A nanobody against a gammaproteobacterial integrase

The surface that the nanobody covers on this integrase from Gammaproteobacteria is built mostly from helices, with loops making up the rest. It is chemically mixed, with glutamates and arginines lying among aliphatic and aromatic side chains and a few small hydroxyl groups.

The target sequence is: MKPLLLEIHRITNGYARKGGKDNRAQQQRRMLAFGEFCIAQGAHSLGQVGGKHVIRYYRSEPMAELSDRTREAHYYALKQLWKLAEKQGCPPKPFTAERRQLPKQNR

The starting nanobody is: QVQLVESGGGLVQAGDSLRLSCAASGRTFKDLWMGWFRQAPGKERERVASIFWLFSLTDYADSVKGRFTISRDNAKRTLYLQMNTLKPEDTAVYYCAAYDKSGKRYWGQGTQVTVSS

The predicted pose of the binder on its target:
Amino acid sequence: MKPLLLEIHRITNGYARKGGKDNRAQQQRRMLAFGEFCIAQGAHSLGQVGGKHVIRYYRSEPMAELSDRTREAHYYALKQLWKLAEKQGCPPKPFTAERRQLPKQNR
Amino acid sequence: QVQLVESGGGLVQAGDSLRLSCAASGRTFKDLWMGWFRQAPGKERERVASIFWLFSLTDYADSVKGRFTISRDNAKRTLYLQMNTLKPEDTAVYYCAAYDKSGKRYWGQGTQVTVSS
């Protein structure tokens, strides 16, 4: 497992195990999915992860194709990750649905 | 560098089930974000279902929730779409798509699904 994912696991396992809701385990999966994207962007630690990674994540084709509800669920996971990682402030909010109003071009 | 080949389409009646397959080659299968899209005649291509490459996180279009299930078999390097309770509105060409970690998208050639009344 790559170092960034180990770091995310380490700081989020207590959160994911606590409480009586499967929701926390699902949120951890969303945090880890974001972590994999950050690794592909060249990050090796949570200290190297910032708002630019969040913006790029939401602009990626897979994320841009998701429903607003699912994208919001990912955002709540990132908010919790910021809190657990003791980062300042909140991650940038996801962009609006305006991008989806433009005709999509096949690549 | 990624090649996708869909199969399993056909003509079925409303209420029937059908399973689509997408064979992937050219890359480590587990490293791909994958999804199914469909395009009906005269309409734009729309997303049906997605599965994230890590941790099997899934998402579905509202029109197919509860009826369709996306899954993958890493040993067979295959993505599946199980389509239950098919409706005439599901008639379309179904495309497999994959995204690498940099966000580049790859398409299959599509497989026709026709649902008659």
């Amino acid at each position: 497992m790559k170092p960034l994912l180990l770091e995310i696991h380490r700081i989020t396992n207590g959160y994911a195990r606590k409480g009586g809701k499967d929701n926390r385990a699902q949120q951890q999966r969303r945090m880890l999915a974001f972590g994999e994207f950050c690794i592909a962007q060249g990050a090796h630690s949570l200290g190297q992860v910032g708002g630019k990674h969040v913006i790029r994540y939401y602009r990626s084709e897979p994320m841009a194709e998701l429903s607003d509800r699912t994208r919001e669920a990912h955002y709540y996971a990132l908010k919790q990750l910021w809190k657990l990682a003791e980062k300042q402030g909140c991650p940038p909010k996801p962009f609006t649905a305006e991008r989806r109003q433009l005709p999509k071009q096949n690549r | 560098q990624v090649q996708l080949v869909e199969s399993g389409g056909g003509l079925v009646q409303a209420g029937d089930s059908l399973r689509l397959s997408c064979a992937a080659s050219g890359r480590t299968f587990k490293d791909l974000w994958m999804g199914w899209f469909r395009q009906a005649p005269g309409k734009e291509r729309e997303r049906v279902a997605s599965i994230f490459w890590l941790f099997s996180l899934t998402d579905y279009a509202d029109s197919v929730k509860g009826r369709f299930t996306i899954s993958r078999d890493n040993a067979k390097r295959t993505l599946y779409l199980q389509m239950n309770t098919l409706k005439p509105e599901d008639t379309a060409v179904y495309y497999c798509a994959a995204y690498d970690k940099s966000g580049k998208r790859y398409w299959g050639q599509g497989t026709q699904v026709t649902v008659s009344s």

Residues are numbered sequentially along each chain, not by an antibody scheme. All structures and binding changes here are computed predictions, not experimental observations. Each mutant carries one or two swaps and is compared with the baseline, the best design up to that point. The first baseline is the starting nanobody, which cannot be placed on the target with confidence.

Mutant 1. D59Q, in the binder's CDR2, is expected to hurt. The swap replaces a short, negatively charged side chain with a longer, neutral amide. Neither version has a reliable position on the target, so no contact can account for the loss. The binder keeps Asp59.

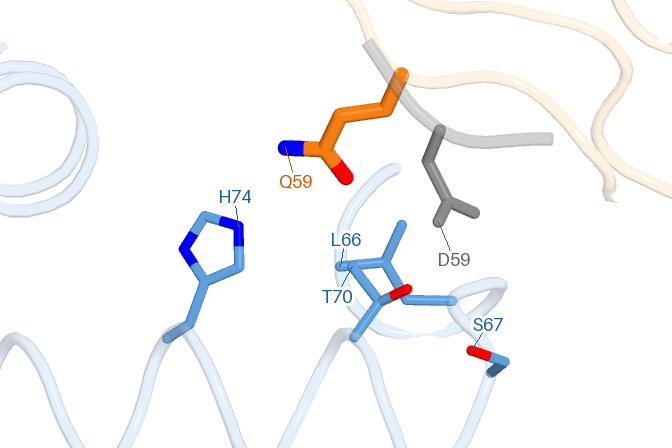
The D59Q swap, with the old side chain in gray, the new one in orange, and target Leu66, Ser67, Thr70 and His74 in blue. Here and below, any dashes link polar atoms that lie close in one sampled model; a bond that most other predictions lack is treated as absent in the text.

Mutant 2. For F52G/Y99F, the predicted effect is negative. The binder gives up a whole aromatic side chain in CDR2 and a hydroxyl group in CDR3. Glycine also tends to loosen a loop, but with the binding geometry still uncertain, the cause cannot be traced to either swap. Both are dropped.

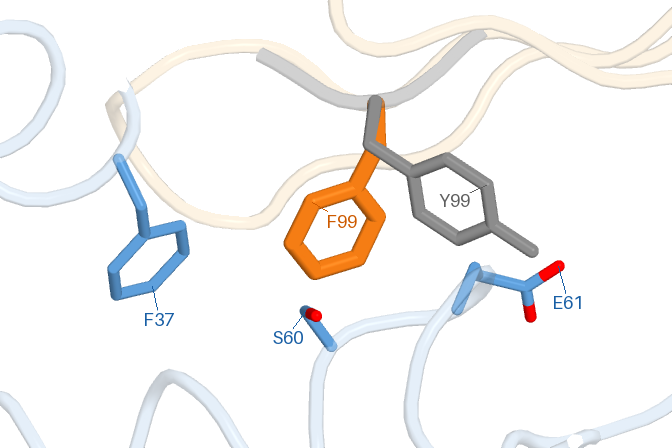
Y99F near target Phe37, Ser60 and Glu61, with the old binder laid onto the new pose.

Mutant 3. S50F is expected to make little difference. A large hydrophobic ring replaces a small polar group in CDR2, yet the nanobody still finds no well-defined place on the target. The baseline stays as it is.

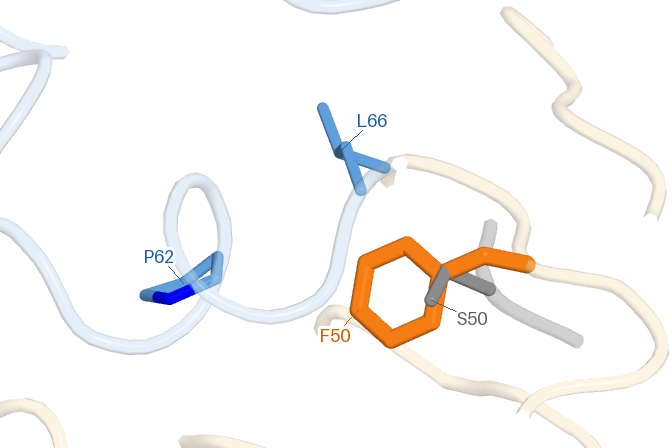
S50F, shown with target Pro62 and Leu66.

Mutant 4. The predicted effect of D59Y/G103M is roughly neutral. These swaps add an aromatic ring to CDR2 and a flexible hydrophobic chain to CDR3. The pose remains unresolved, and there is no telling whether both are harmless or one offsets the other. Neither is kept.

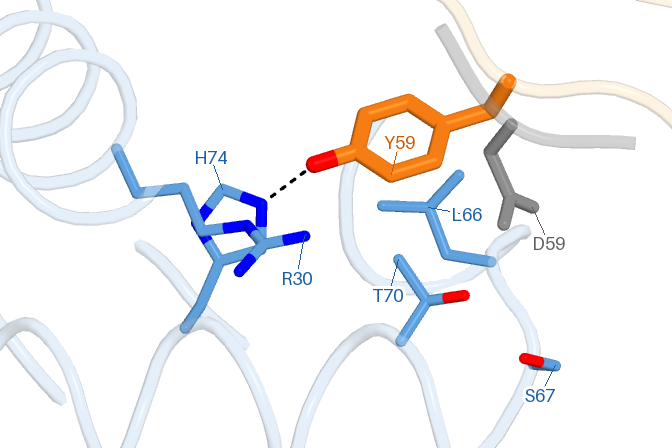
D59Y, shown with target Arg30, Leu66, Ser67, Thr70 and His74.

Mutant 5. L54R/K101F is expected to help greatly. Where there was no dependable pose, a defined interface appears. In CDR2, binder Arg54 forms a salt bridge with target Glu36, which leucine could not do. In CDR3, binder Phe101 rests against target Glu36, Phe37 and Ala40. A plausible reading is that the two loops grip the same helical stretch, one by pairing charges and the other by covering nonpolar surface that would suit lysine less well. This mutant alone cannot divide the credit, and both swaps enter the new baseline.

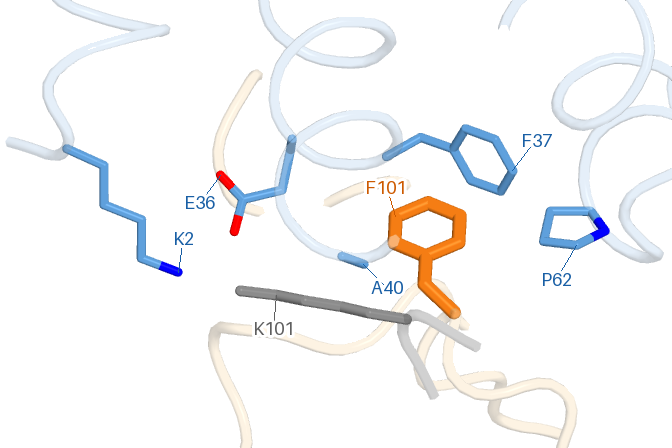
K101F, shown with target Lys2, Glu36, Phe37, Ala40 and Pro62.

Mutant 6. F52W/L57Q, both in CDR2, has a strongly negative predicted effect. In the baseline, binder Phe52 lies against target Ala33 and Glu36, while binder Leu57 leans on target Arg29 and Arg30. After the swaps, the nanobody can no longer be placed reliably. Tryptophan may be too bulky for its site, or glutamine may be a poorer partner than leucine for the hydrocarbon stems of the arginines. The two possibilities cannot be separated, and the pair is discarded.

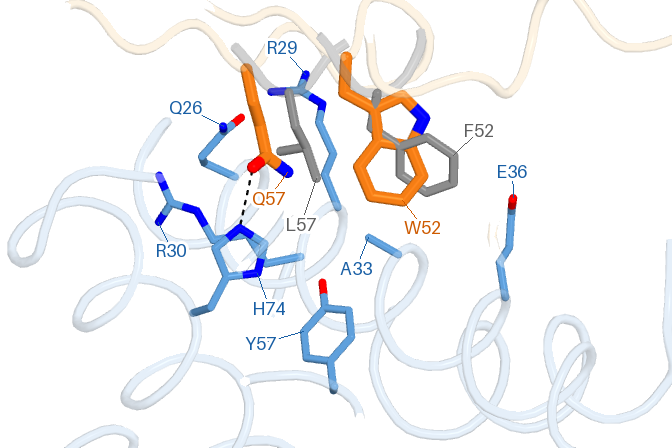
F52W/L57Q, with target residues including Arg29, Arg30, Ala33 and Glu36.

Mutant 7. F55T is expected to hurt. Binder Phe55, in CDR2, spreads across target Arg29, Leu32, Ala33 and Glu36, whose spacing puts them on one face of a helix. Threonine reaches only Leu32 of that group. The loss probably reflects reduced coverage, since a broad ring can span neighboring helical turns and a short branched side chain cannot. The baseline retains Phe55.

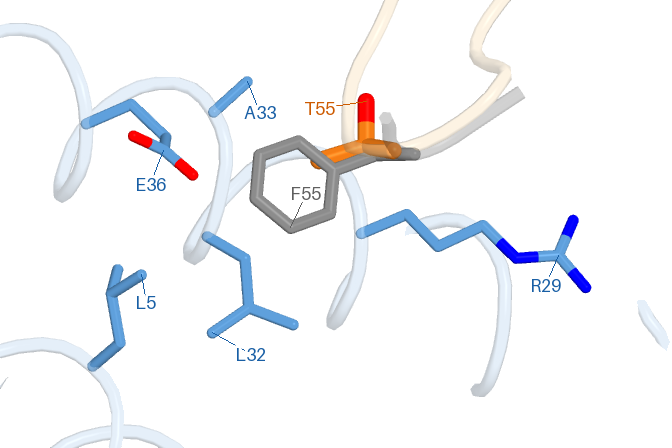
F55T, shown with target Leu5, Arg29, Leu32, Ala33 and Glu36.

Mutant 8. With W33Y, in CDR1, the predicted effect is negative. Binder Trp33 sits against target Pro62, and the tyrosine that replaces it does the same. Either aromatic group is a common partner for a proline ring, and the contacts do not explain the difference. The swap is not kept.

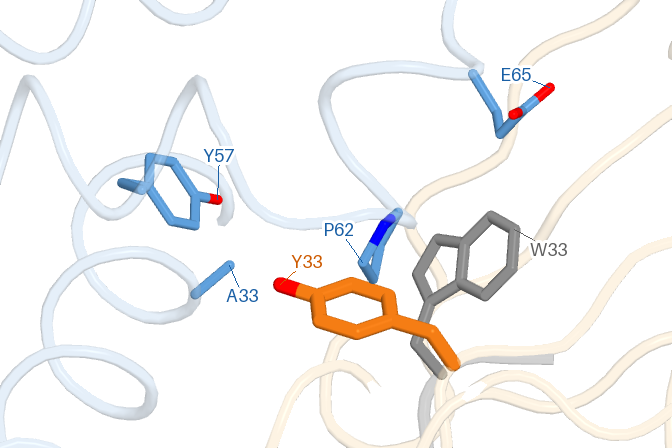
W33Y, shown with target Ala33, Tyr57, Pro62 and Glu65.

Mutant 9. The CDR2 swap F55E is expected to hurt. The ring's contacts with target Arg29, Leu32, Ala33 and Glu36 disappear, and the glutamate finds no lasting partner. Binder Phe52 also changes neighbors, leaving target Ala33 and Glu36 for Leu66. A carboxylate is costly to bury and may be repelled by target Glu36, which would explain why it fails to use this patch even with an arginine present. The baseline is unchanged.

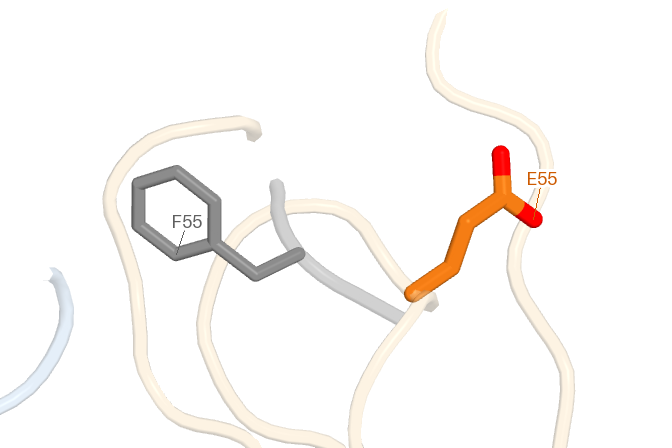
F55E, with the old binder laid onto the new pose and no target residue near enough to draw.

Mutant 10. F55K/L57Q is expected to hurt badly. Binder Phe55 and Leu57 together cover target Arg29, Arg30, Leu32, Ala33 and Glu36, and with both made polar the pose becomes uncertain. The likely cost is lost hydrophobic packing, perhaps with repulsion between the new lysine and the target arginines. L57Q also appears in mutant 6, which casts suspicion on it, but it acts alone in neither case. Both swaps are set aside.

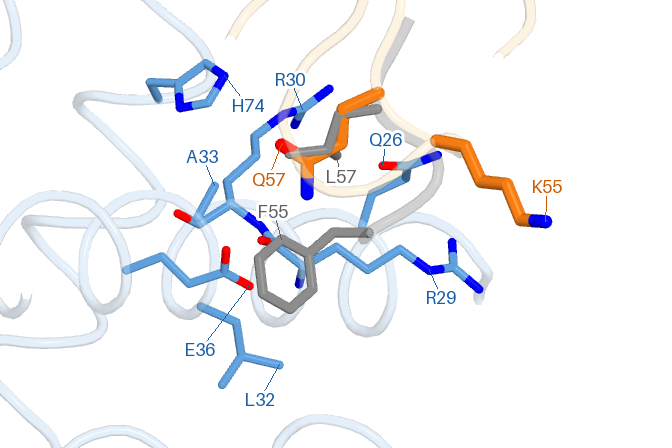
F55K/L57Q, with target residues including Arg29, Arg30, Leu32, Ala33 and Glu36.

Mutant 11. For D59I/Y99F, the predicted effect is large and negative. In the baseline, binder Asp59 fits against target Leu66 and Thr70, and hydrogen-bonds to the backbone of target Ser67 and the side chains of Ser67 and Thr70. Binder Tyr99 lies on target Glu61 and Pro62. The mutant has no trustworthy pose. An isoleucine side chain cannot accept hydrogen bonds, which offers a ready explanation, although the missing tyrosine hydroxyl may also matter. Neither swap goes forward.

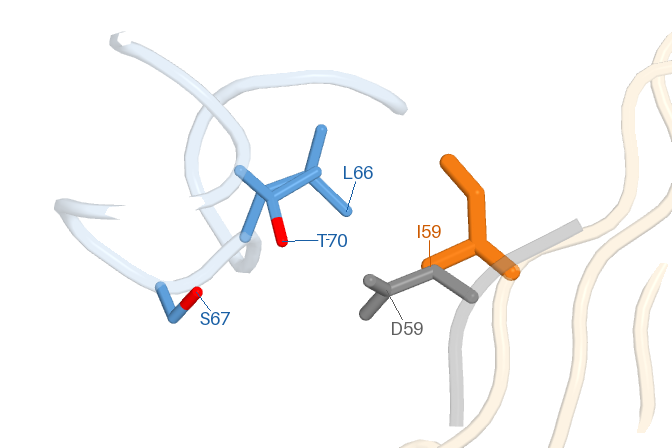
D59I, shown with target Leu66, Ser67 and Thr70.

Mutant 12. F55W/Y99R is expected to help. Binder Trp55 keeps the packing on target Arg29, Leu32 and Ala33, though not on Glu36. Binder Arg99 lies along target Glu61 and Pro62 as tyrosine did, and adds salt bridges to target Glu61 and Glu65. Elsewhere, binder Trp33 gains target Leu66 and binder Phe101 gains target Tyr57, while binder Arg105 loses its packing and salt bridge with target Glu61. Arginine seems suited to this acidic patch because its stem can pack while its tip pairs with carboxylates. The gain belongs to the two swaps jointly, and both join the baseline.

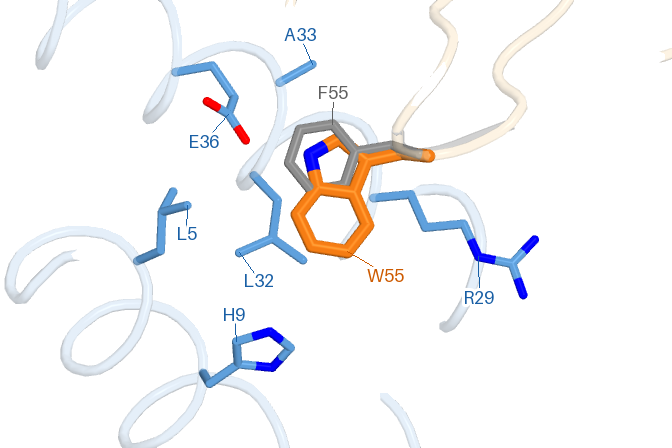
F55W, shown with target Leu5, His9, Arg29, Leu32, Ala33 and Glu36.

Mutant 13. R54L, which restores the starting residue in CDR2, has a strongly negative predicted effect. The salt bridge from binder Arg54 to target Glu36 is gone, and leucine only grazes that glutamate. Because this swap comes alone, it shows that the arginine introduced in mutant 5 matters in its own right, most likely through its charge. The binder keeps Arg54.

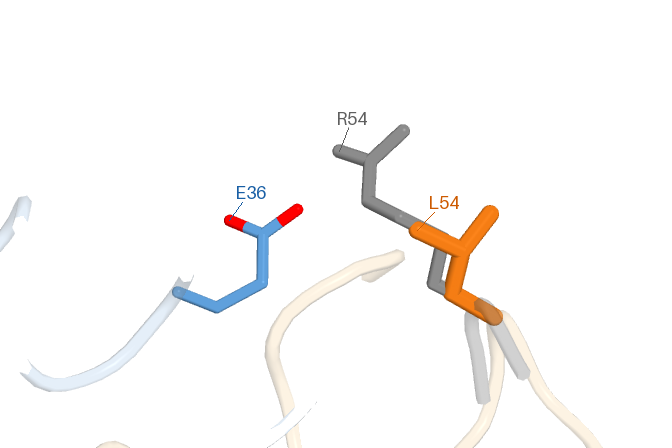
R54L, shown with target Glu36.

Mutant 14. R99F/F101T, both in CDR3, is expected to hurt. Binder Phe99 still covers target Glu61 and Pro62 but cannot form the arginine's salt bridges to Glu61 and Glu65. Binder Thr101 merely brushes target Phe37 and Ala40, where the ring had engaged target Glu36, Phe37, Tyr57 and Pro62. Binder Arg105 regains its salt bridge with target Glu61, apparently without making up the difference. Charge pairing and packing are lost together, so either could be responsible. The baseline stands.

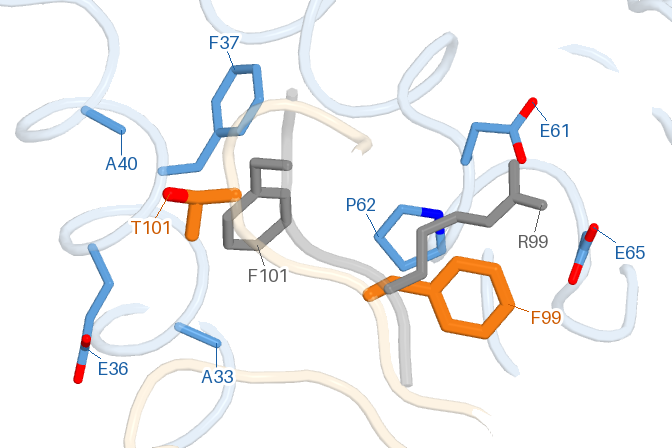
R99F/F101T, with target residues including Glu36, Phe37, Ala40, Glu61, Pro62 and Glu65.

Mutant 15. The predicted effect of M34V, in CDR1, is positive. Neither methionine nor valine stays in touch with the target, although binder Arg99 now also packs against target Glu65. This position usually points into a nanobody's core, so valine may act by adjusting how the loops sit, but the contacts do not establish that. Val34 becomes part of the baseline.

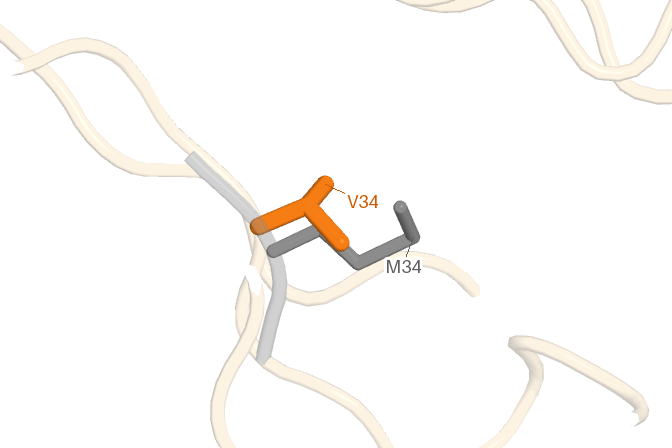
M34V, with no target residue near enough to draw.

Mutant 16. W33L, also in CDR1, is expected to help. Binder Trp33 touches target Pro62 and Leu66, and the smaller leucine keeps both while adding target Glu65. The surrounding interface shifts too. Binder Arg47 picks up packing on target Glu65 as binder Arg99 gives it up, binder Phe52 trades target Ala33 for Leu66, and binder Trp55 trades packing on target Arg29 for Leu5. Tyrosine is also smaller than tryptophan yet is unfavorable on an earlier baseline, so size alone is an unlikely explanation. Leucine's branched shape may fit here better than a flat ring. The swap is kept.

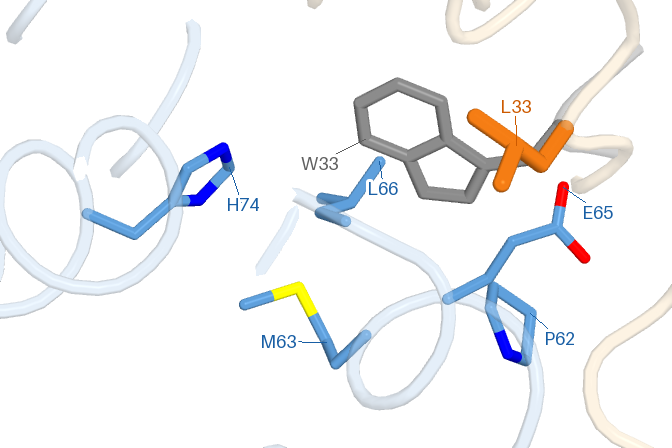
W33L, shown with target Pro62, Met63, Glu65, Leu66 and His74.

Mutant 16 is the best design overall, and it differs from the start by W33L/M34V/L54R/F55W/Y99R/K101F. It is predicted to bind far better than the starting nanobody, and its interface is modelled with confidence.

Its sequence is: QVQLVESGGGLVQAGDSLRLSCAASGRTFKDLLVGWFRQAPGKERERVASIFWRWSLTDYADSVKGRFTISRDNAKRTLYLQMNTLKPEDTAVYYCAARDFSGKRYWGQGTQVTVSS

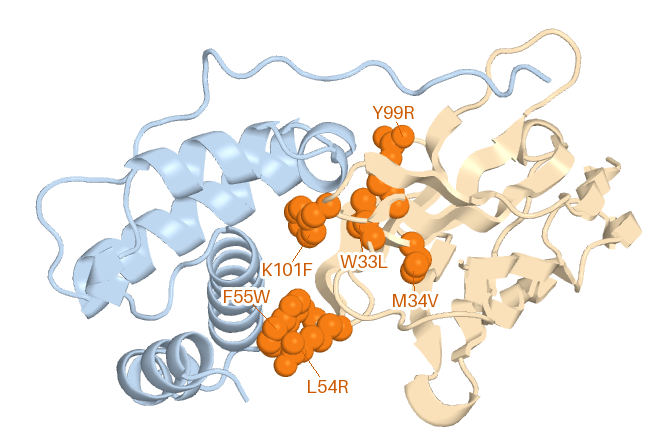
The whole final complex, with the target in pale blue, the binder in pale orange, and the side chains that differ from the start as orange spheres.

Against this target, the predictions favor a binder that meets the glutamates with positive charge. The clearest case is binder Arg54, paired with target Glu36. In the final design, binder Arg99 also bridges to target Glu61 and Glu65, and binder Arg105 joins it at Glu65. Near target Ser67 and Thr70, the favored partner is instead a short hydrogen-bond acceptor, the binder's original Asp59.

Around these polar contacts, the predictions favor hydrophobic side chains of suitable shape. Binder position 55 calls for a large aromatic ring over target Leu32 and Ala33, and position 33 does best with leucine against target Pro62, Glu65 and Leu66, with valine next to it at 34. Binder Phe101 on target Phe37 and Tyr57, binder Phe52 on target Leu66, and binder Leu57 on target Arg29 and Arg30 extend the packing. The evidence for these three, as for binder Arg99, comes only from paired swaps.

The changes to avoid, by the same predictions, are removing the charge at binder position 54, placing a small or charged residue at 55, and using tyrosine at 33. With less certainty, they also argue against polar replacements at 57 and 101, against replacing Phe52, and against giving up the hydrogen bonds of Asp59.